The target was a bacterial DUF1844 domain-containing protein, possibly a single domain of it: MSDAKNREELPPPGSPPELPTLDFSTFVLSIIGSAYVHLGDAPSPDGREEQNLILAHQDIDLLSLLQEKTKGNLSGDEERLLEQALYDLRMRYLEVSKRS

The starting binder was this nanobody: QVQLVESGGGMVQPGGSLRLSCAASGFTFRKYYMSWVRRAPGKGPEWVSTILLSPALTDYADSVKGRFTISRDNAKNTLYLQMNSLKPEDTALYYCAKTSPPYPNEFDYWGQGTQVTVSS

Folding the sequences together gives this model.
Amino acid sequence: MSDAKNREELPPPGSPPELPTLDFSTFVLSIIGSAYVHLGDAPSPDGREEQNLILAHQDIDLLSLLQEKTKGNLSGDEERLLEQALYDLRMRYLEVSKRS
Amino acid sequence: QVQLVESGGGMVQPGGSLRLSCAASGFTFRKYYMSWVRRAPGKGPEWVSTILLSPALTDYADSVKGRFTISRDNAKNTLYLQMNSLKPEDTALYYCAKTSPPYPNEFDYWGQGTQVTVSS
């Protein structure tokens, strides 16, 4: 069987490859993920489809606050991640808002 | 159910290039983060790269930055890893992995892997 139970030949599901300390990029990805869920672009962790534009807006505002408070303290890659994320999420927010 | 099938591995000399593919089925591909993870001989799994729902949103392990490029084609349900300037240290079994937002470190499913061997 080659289903999700290929654990004898592969790393087990849900196990991180190396346990990195929580780093800035992982933190940012979590907030982006929350925004995707609230926009209705991704399912919630329990598998439910939801859309909550108030919370999506809040997630985007949190990323914007984070960008401001970390100015001058980010690597180039970290800065680009935040810039790209805010651009994409703001565009998605506008698109979703026009449809609803 | 969920299937992830990696391909494109092989043997290559240092400095060479390979392009890995991962064919996905059994879930709505465009709604999930996708990652590449590798396992070198005698070592534990190592995260390589993640791509979010937006193909422009990518992240890489320091060991591969500037050399590897992750991409996705949501219309074809396919994840890619372009590997350039390969080093012997890149020798590993490379797995395609699916994660559910918002948890980028929680891998739901793994493929069987495709072997990459970098040696002279």

Let's look at the site, numbering each chain sequentially rather than by an antibody scheme. A target helix offered L29, I32, G33 and Y36, a largely nonpolar surface where the nanobody's three binding loops met. CDR1 and CDR3 also reached the target loop from D41 to P45, while CDR2 extended to another helix bearing Q84, A85 and D88.

Each design was built on the running best and compared with it. All structures and binding effects here were computed, not measured, and may be mistaken.

## Design 1: A56R

We begin in CDR2 with A56R, which was predicted to stabilize the complex. Alanine had rested against target Q84. Arginine kept that contact and added a salt bridge to target D88, so its reach and positive charge probably explained the gain. This became the running best.

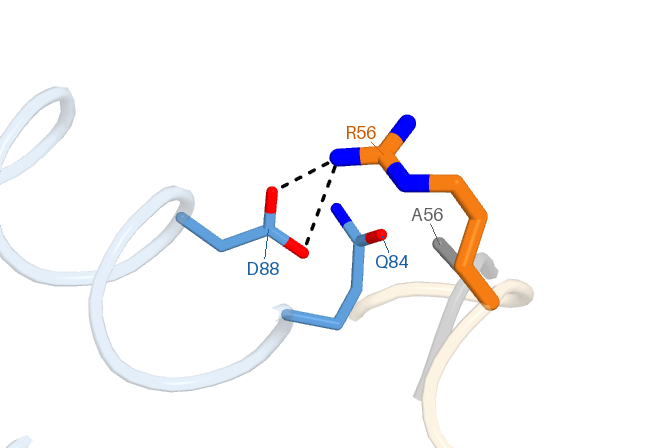
A56R beside target Q84 and D88, with the old side chain gray, the new one orange and target residues blue. Each close-up shows one of several predicted models, with close polar atoms joined by dashes; the discussion ignores those that don't recur across predictions.

## Design 2: T58M

Two positions along, T58M ranked lower. Threonine had only grazed target R80 and L81, and methionine merely brushed R80. Some distant contacts with the target's N-terminal stretch disappeared, but nothing local explained the decline.

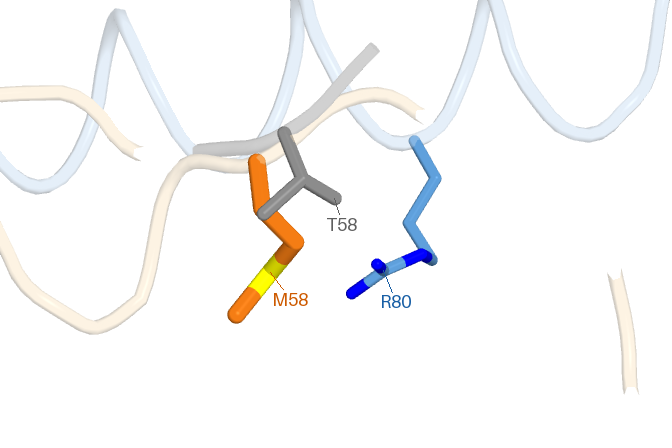
T58M near target R80.

## Design 3: Y33F

With Y33F in CDR1, computed binding stayed about the same. Tyrosine had hydrogen-bonded to the backbone of target L29 and G33 while leaning on Y36. Phenylalanine, lacking the hydroxyl, lost those bonds but lay against target G33 and Y36. The ring apparently sufficed in this setting, though the running best kept tyrosine.

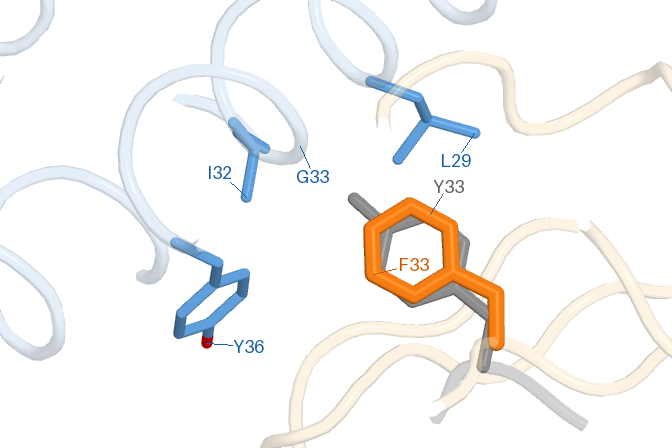
Y33F among target L29, I32, G33 and Y36.

## Design 4: L53P

The CDR2 replacement L53P ranked far lower. Leucine had nestled against target Y36 and D41; with proline, the complex could not be modelled reliably. Proline restricts the backbone and may have distorted the loop, but there were no trustworthy new contacts to examine.

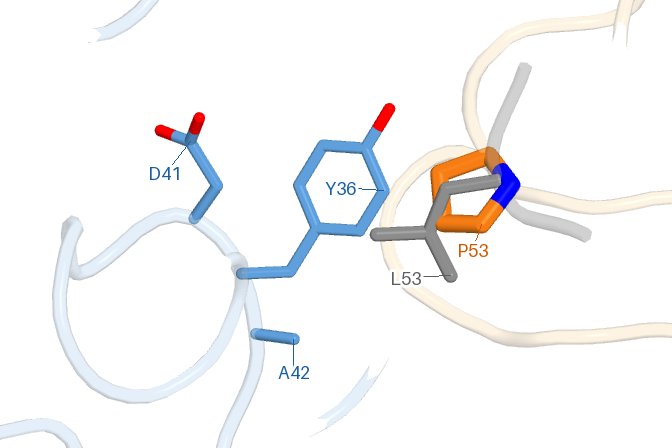
L53P with target Y36, D41 and A42.

## Design 5: S100E+E106Y

In CDR3, S100E+E106Y was predicted to bind more weakly. Neither original residue had held a steady contact with the target. Afterward, glutamate only skimmed target P45, and tyrosine found no lasting partner. Binder Y109 lost touch with target L10, but the contacts offered little explanation, and neither replacement could be singled out.

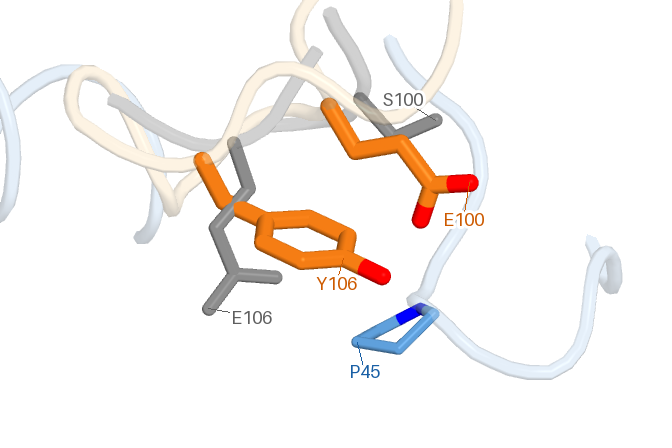
S100E+E106Y with target P45.

## Design 6: Y33S+S54V

Computed binding went down with Y33S+S54V. Serine at 33 kept neither tyrosine's hydrogen bonds nor its contact with target Y36. In CDR2, valine at 54 traded a hydrogen bond to target D88 for packing against Y36, and the nanobody shifted. Losing either the ring or the polar contacts could have been responsible.

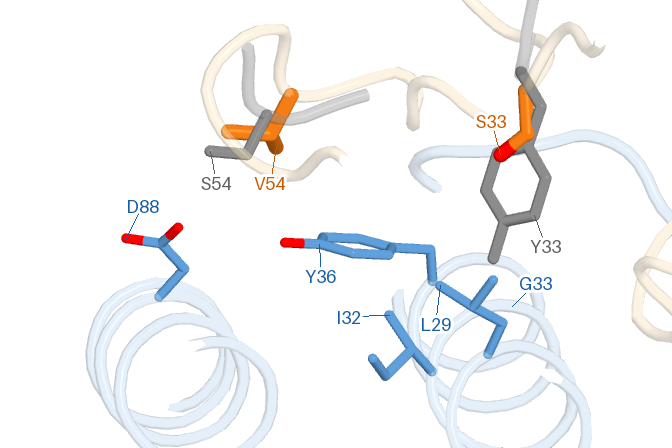
Y33S+S54V with target L29, I32, G33, Y36 and D88.

## Design 7: Y32S+L52N

Y32S+L52N was predicted to destabilize the complex. In CDR1, Y32 had lain against target P43, a contact serine did not maintain. In CDR2, L52 had fitted against target L29, I32 and Y36, which asparagine scarcely reached. Both replacements put polar side chains where nonpolar packing had been, a plausible cost that we cannot divide between them.

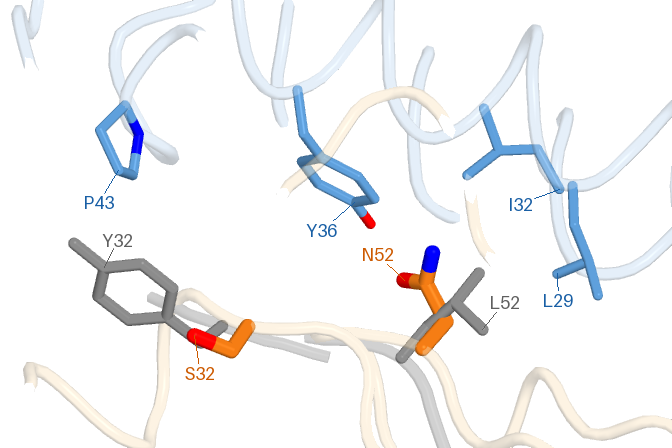
Y32S+L52N with target L29, I32, Y36 and P43.

## Design 8: R56G+L57I

The CDR2 pair R56G+L57I ranked lower. Glycine gave up the salt bridge to target D88 and most of the contact with Q84. At 57, leucine had touched target Q84 and A85, whereas isoleucine touched Q84 and D88. Given design 1, the missing arginine was a likely contributor, though isoleucine may have mattered too.

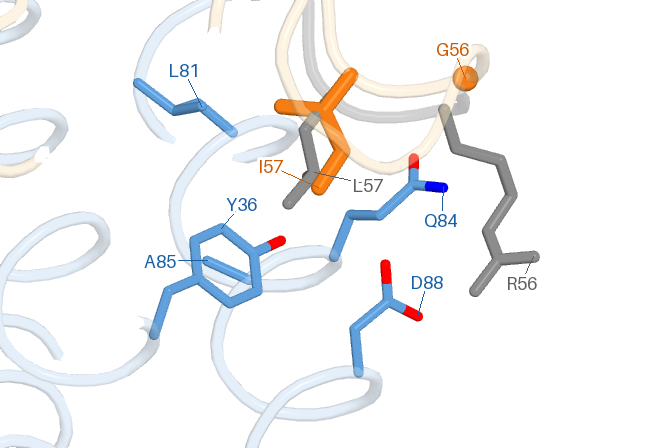
R56G+L57I near target Q84, A85 and D88.

## Design 9: P102Q

Computed binding went up with P102Q in CDR3. Proline had sat against target G33, S34 and P45; glutamine met S34, V37 and P45. The nanobody also shifted, bringing its Y33 and T50 against target L29. The gain may have come from that resettling, perhaps allowed by releasing proline's constraint on the loop. Q102 joined R56 in the running best.

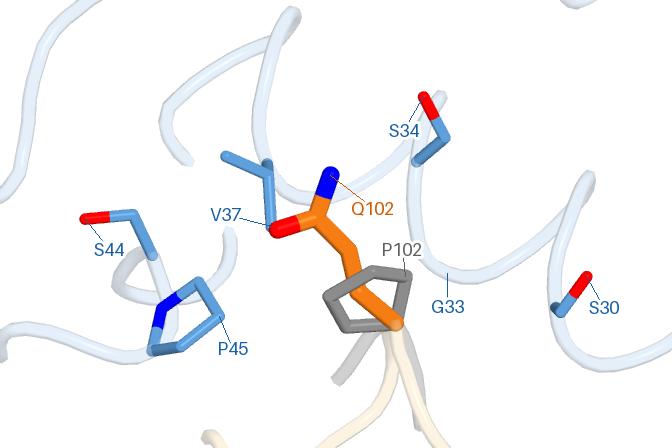
P102Q among target G33, S34, V37 and P45.

## Design 10: P101W+F107W

P101W+F107W, both in CDR3, was predicted to bind much more weakly. Proline at 101 had touched target G33, and tryptophan added V37 and P45, while position 107 had no steady partner before or after. However, the binder moved, its Q102 lost target S34 and V37, and its T50 lost target L29. Bulk at 101 may have crowded its neighbor, although that replacement was never tested alone.

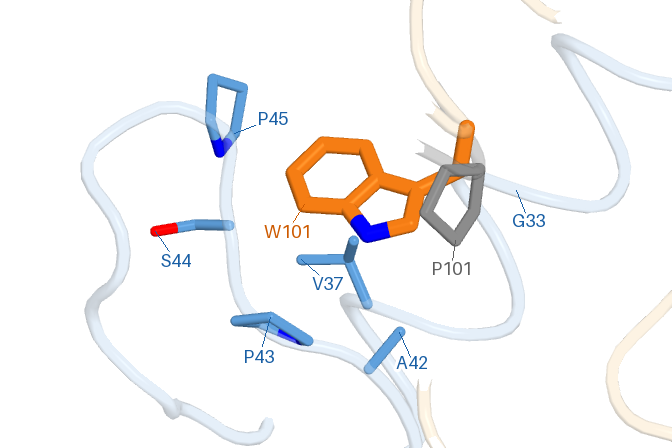
P101W with target G33, V37 and the loop from A42 to P45.

## Design 11: S100E+Q102V

S100E+Q102V was predicted to bind more tightly. Glutamate at 100, like the serine it replaced, only brushed target P45. At 102, valine gave up glutamine's packing against target S34 and V37 but kept P45, and a backbone hydrogen bond formed with target S30. That bond was a possible source of the gain, but the replacements came together, and both were carried forward.

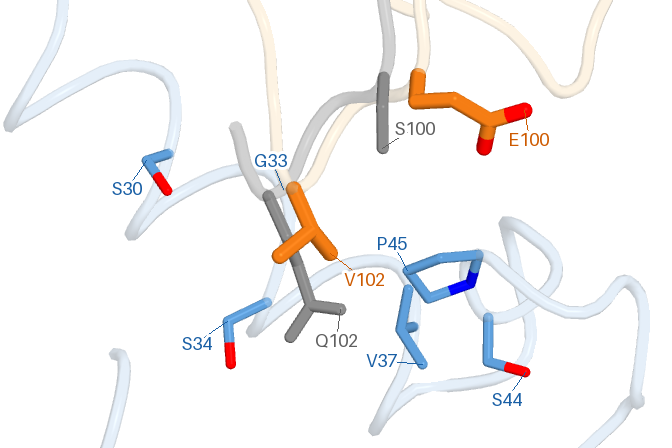
S100E+Q102V near target S30, S34, V37 and P45.

## Design 12: Y33E

Back in CDR1, Y33E sent computed binding sharply down. Tyrosine had been hydrogen-bonding to the target helix backbone and packing against L29 and Y36. Glutamate hardly reached target L29 and G33, and binder V102 lost its bond to target S30. A flexible, charged side chain was presumably a poor substitute for a ring on this nonpolar surface.

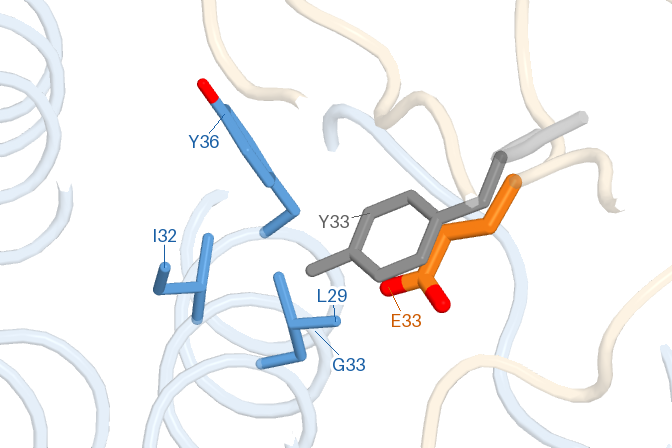
Y33E among target L29, I32, G33 and Y36.

## Design 13: P104S

P104S was predicted to destabilize the complex greatly. This CDR3 proline had rested on target L29 and S30, whereas serine made no steady contact. The ring probably supplied both a snug nonpolar surface and a useful loop shape. Notice the contrast with position 102, where proline had proved replaceable.

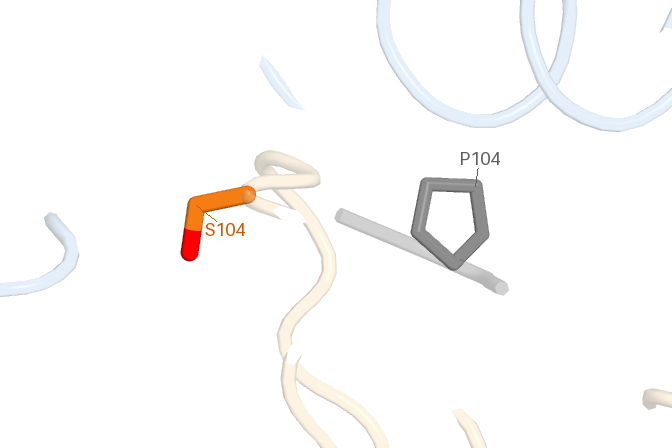
P104S, with the old binder superimposed on the new pose.

## Design 14: N105W

Next door, N105W left the ranking essentially unchanged. Asparagine had touched target T26, and tryptophan spread across P20, T26 and S30. So a wider footprint brought no predicted benefit, for reasons the contacts did not reveal. The running best kept asparagine.

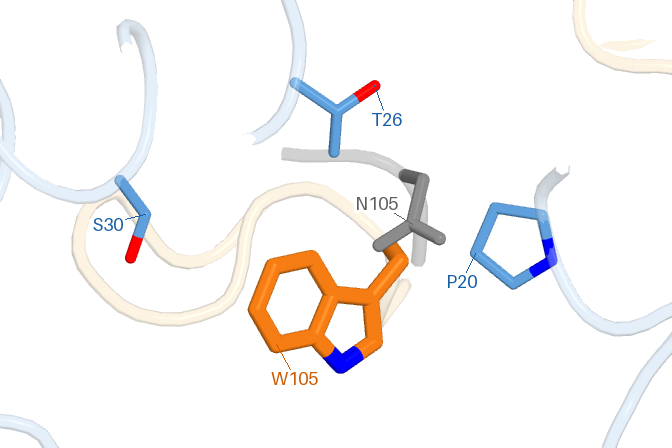
N105W beside target P20, T26 and S30.

## Design 15: L53K+Y103V

L53K+Y103V ranked far below the running best. Leucine had lain against target Y36 and D41, and the CDR3 tyrosine against target P45. No dependable arrangement emerged for the new complex. Lost packing at either position was a reasonable suspicion, and we cannot tell whether lysine paired with the nearby target D41.

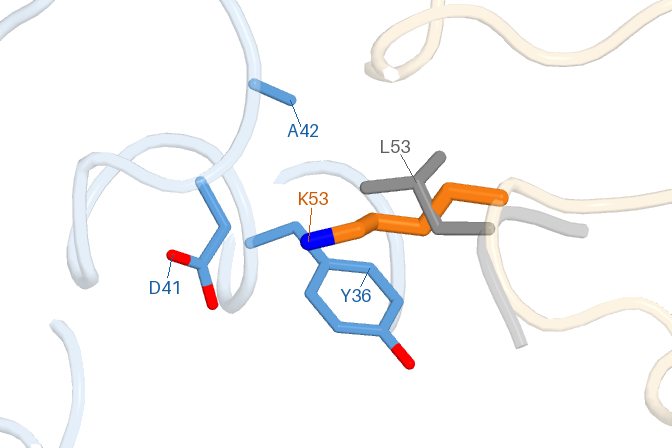
L53K with target Y36, D41 and A42.

## Design 16: Y33F

Y33F, now made on the running best with E100 and V102, was predicted to bind more weakly. Phenylalanine again met target G33 and Y36 without tyrosine's hydrogen bonds. This time it also gave up packing against target L29, the nanobody shifted, and binder V102 lost its bond to target S30. The hydroxyl, dispensable in design 3, seemed to matter once CDR3 had changed.

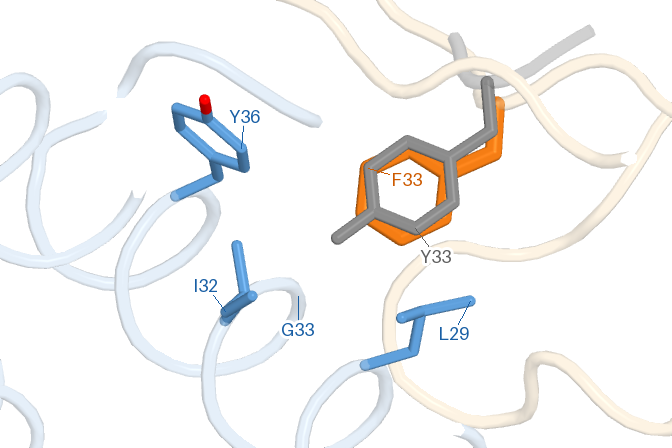
Y33F beside target L29, I32, G33 and Y36.

## Design 17: Y33M

Computed binding fell steeply with Y33M. Methionine made only glancing contact with target L29 and G33, losing tyrosine's hydrogen bonds and its hold on target Y36. The binder shifted, and its T50 left target L29. Nonpolar character alone was apparently insufficient without the flat aromatic ring.

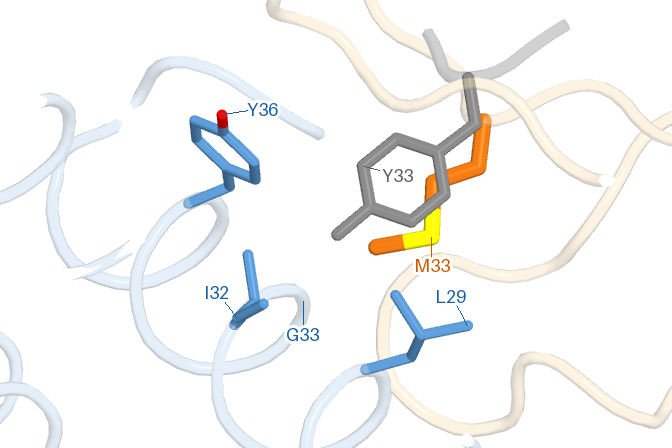
Y33M among target L29, I32, G33 and Y36.

## Design 18: L57I+E100N

L57I+E100N ranked lower. Isoleucine kept leucine's contacts with target Q84 and A85 and added D88. Asparagine at 100 skimmed target S44 and P45, much as glutamate had skimmed P45. These contacts did not explain the decline; either the altered branching or the lost charge might have contributed.

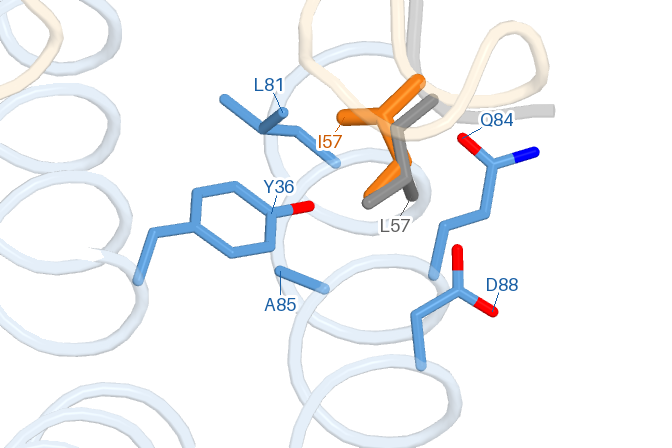
L57I near target Q84, A85 and D88.

## Design 19: L57V

L57V was predicted to destabilize the complex. The shorter valine kept target Q84 but lost A85, and the binder shifted, separating its T50 from target L29. Leucine's shape may have suited this helix better than a side chain branched next to the backbone, which would also fit both designs containing isoleucine.

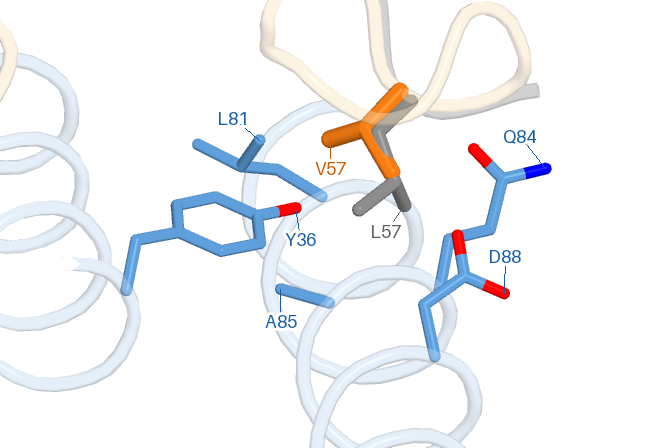
L57V near target Q84, A85 and D88.

## What the predictions favored

The overall best was design 11, with this sequence: QVQLVESGGGMVQPGGSLRLSCAASGFTFRKYYMSWVRRAPGKGPEWVSTILLSPRLTDYADSVKGRFTISRDNAKNTLYLQMNSLKPEDTALYYCAKTEPVYPNEFDYWGQGTQVTVSS

It carried A56R+S100E+P102V relative to the start, ranked far higher, and had a confidently modelled interface.

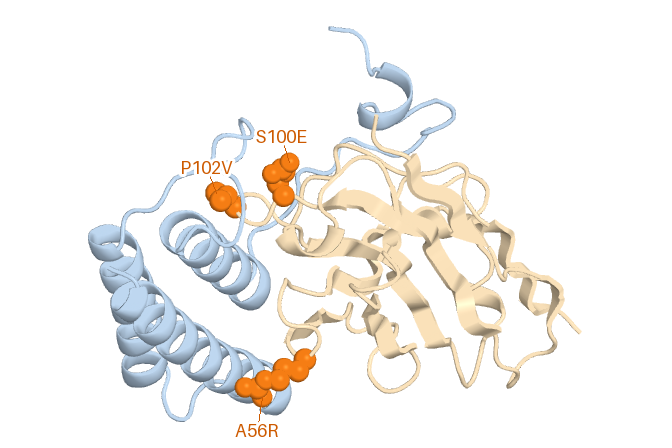
The whole final complex, with the target pale blue, the binder pale orange and side chains that differ from the start as orange spheres.

So what did this target want? At the helix surface around target L29, G33 and Y36, the predictions favored an aromatic ring at binder position 33, preferably tyrosine, whose hydroxyl reached the target backbone. Around it they favored nonpolar packing from binder L52, L53 and P104, although L52 was changed only as part of a pair.

At the other helix, they favored a long, positive arginine at binder 56 facing target D88, and leucine at 57 against target Q84 and A85, with binder S54 supplying a hydrogen bond. Along the target loop, binder Y32 and Y103 lay against prolines. Position 102 fared better with glutamine than proline, and better again with valine accompanied by E100.

The predictions argued against small, charged or flexible substitutes for the ring at 33, proline at 53, valine at 57 and serine at 104. Extra bulk at 58 or in CDR3 brought no computed gain either when it came as methionine or tryptophan. What they favored was an intact aromatic and nonpolar center, with a well-placed positive charge beside it.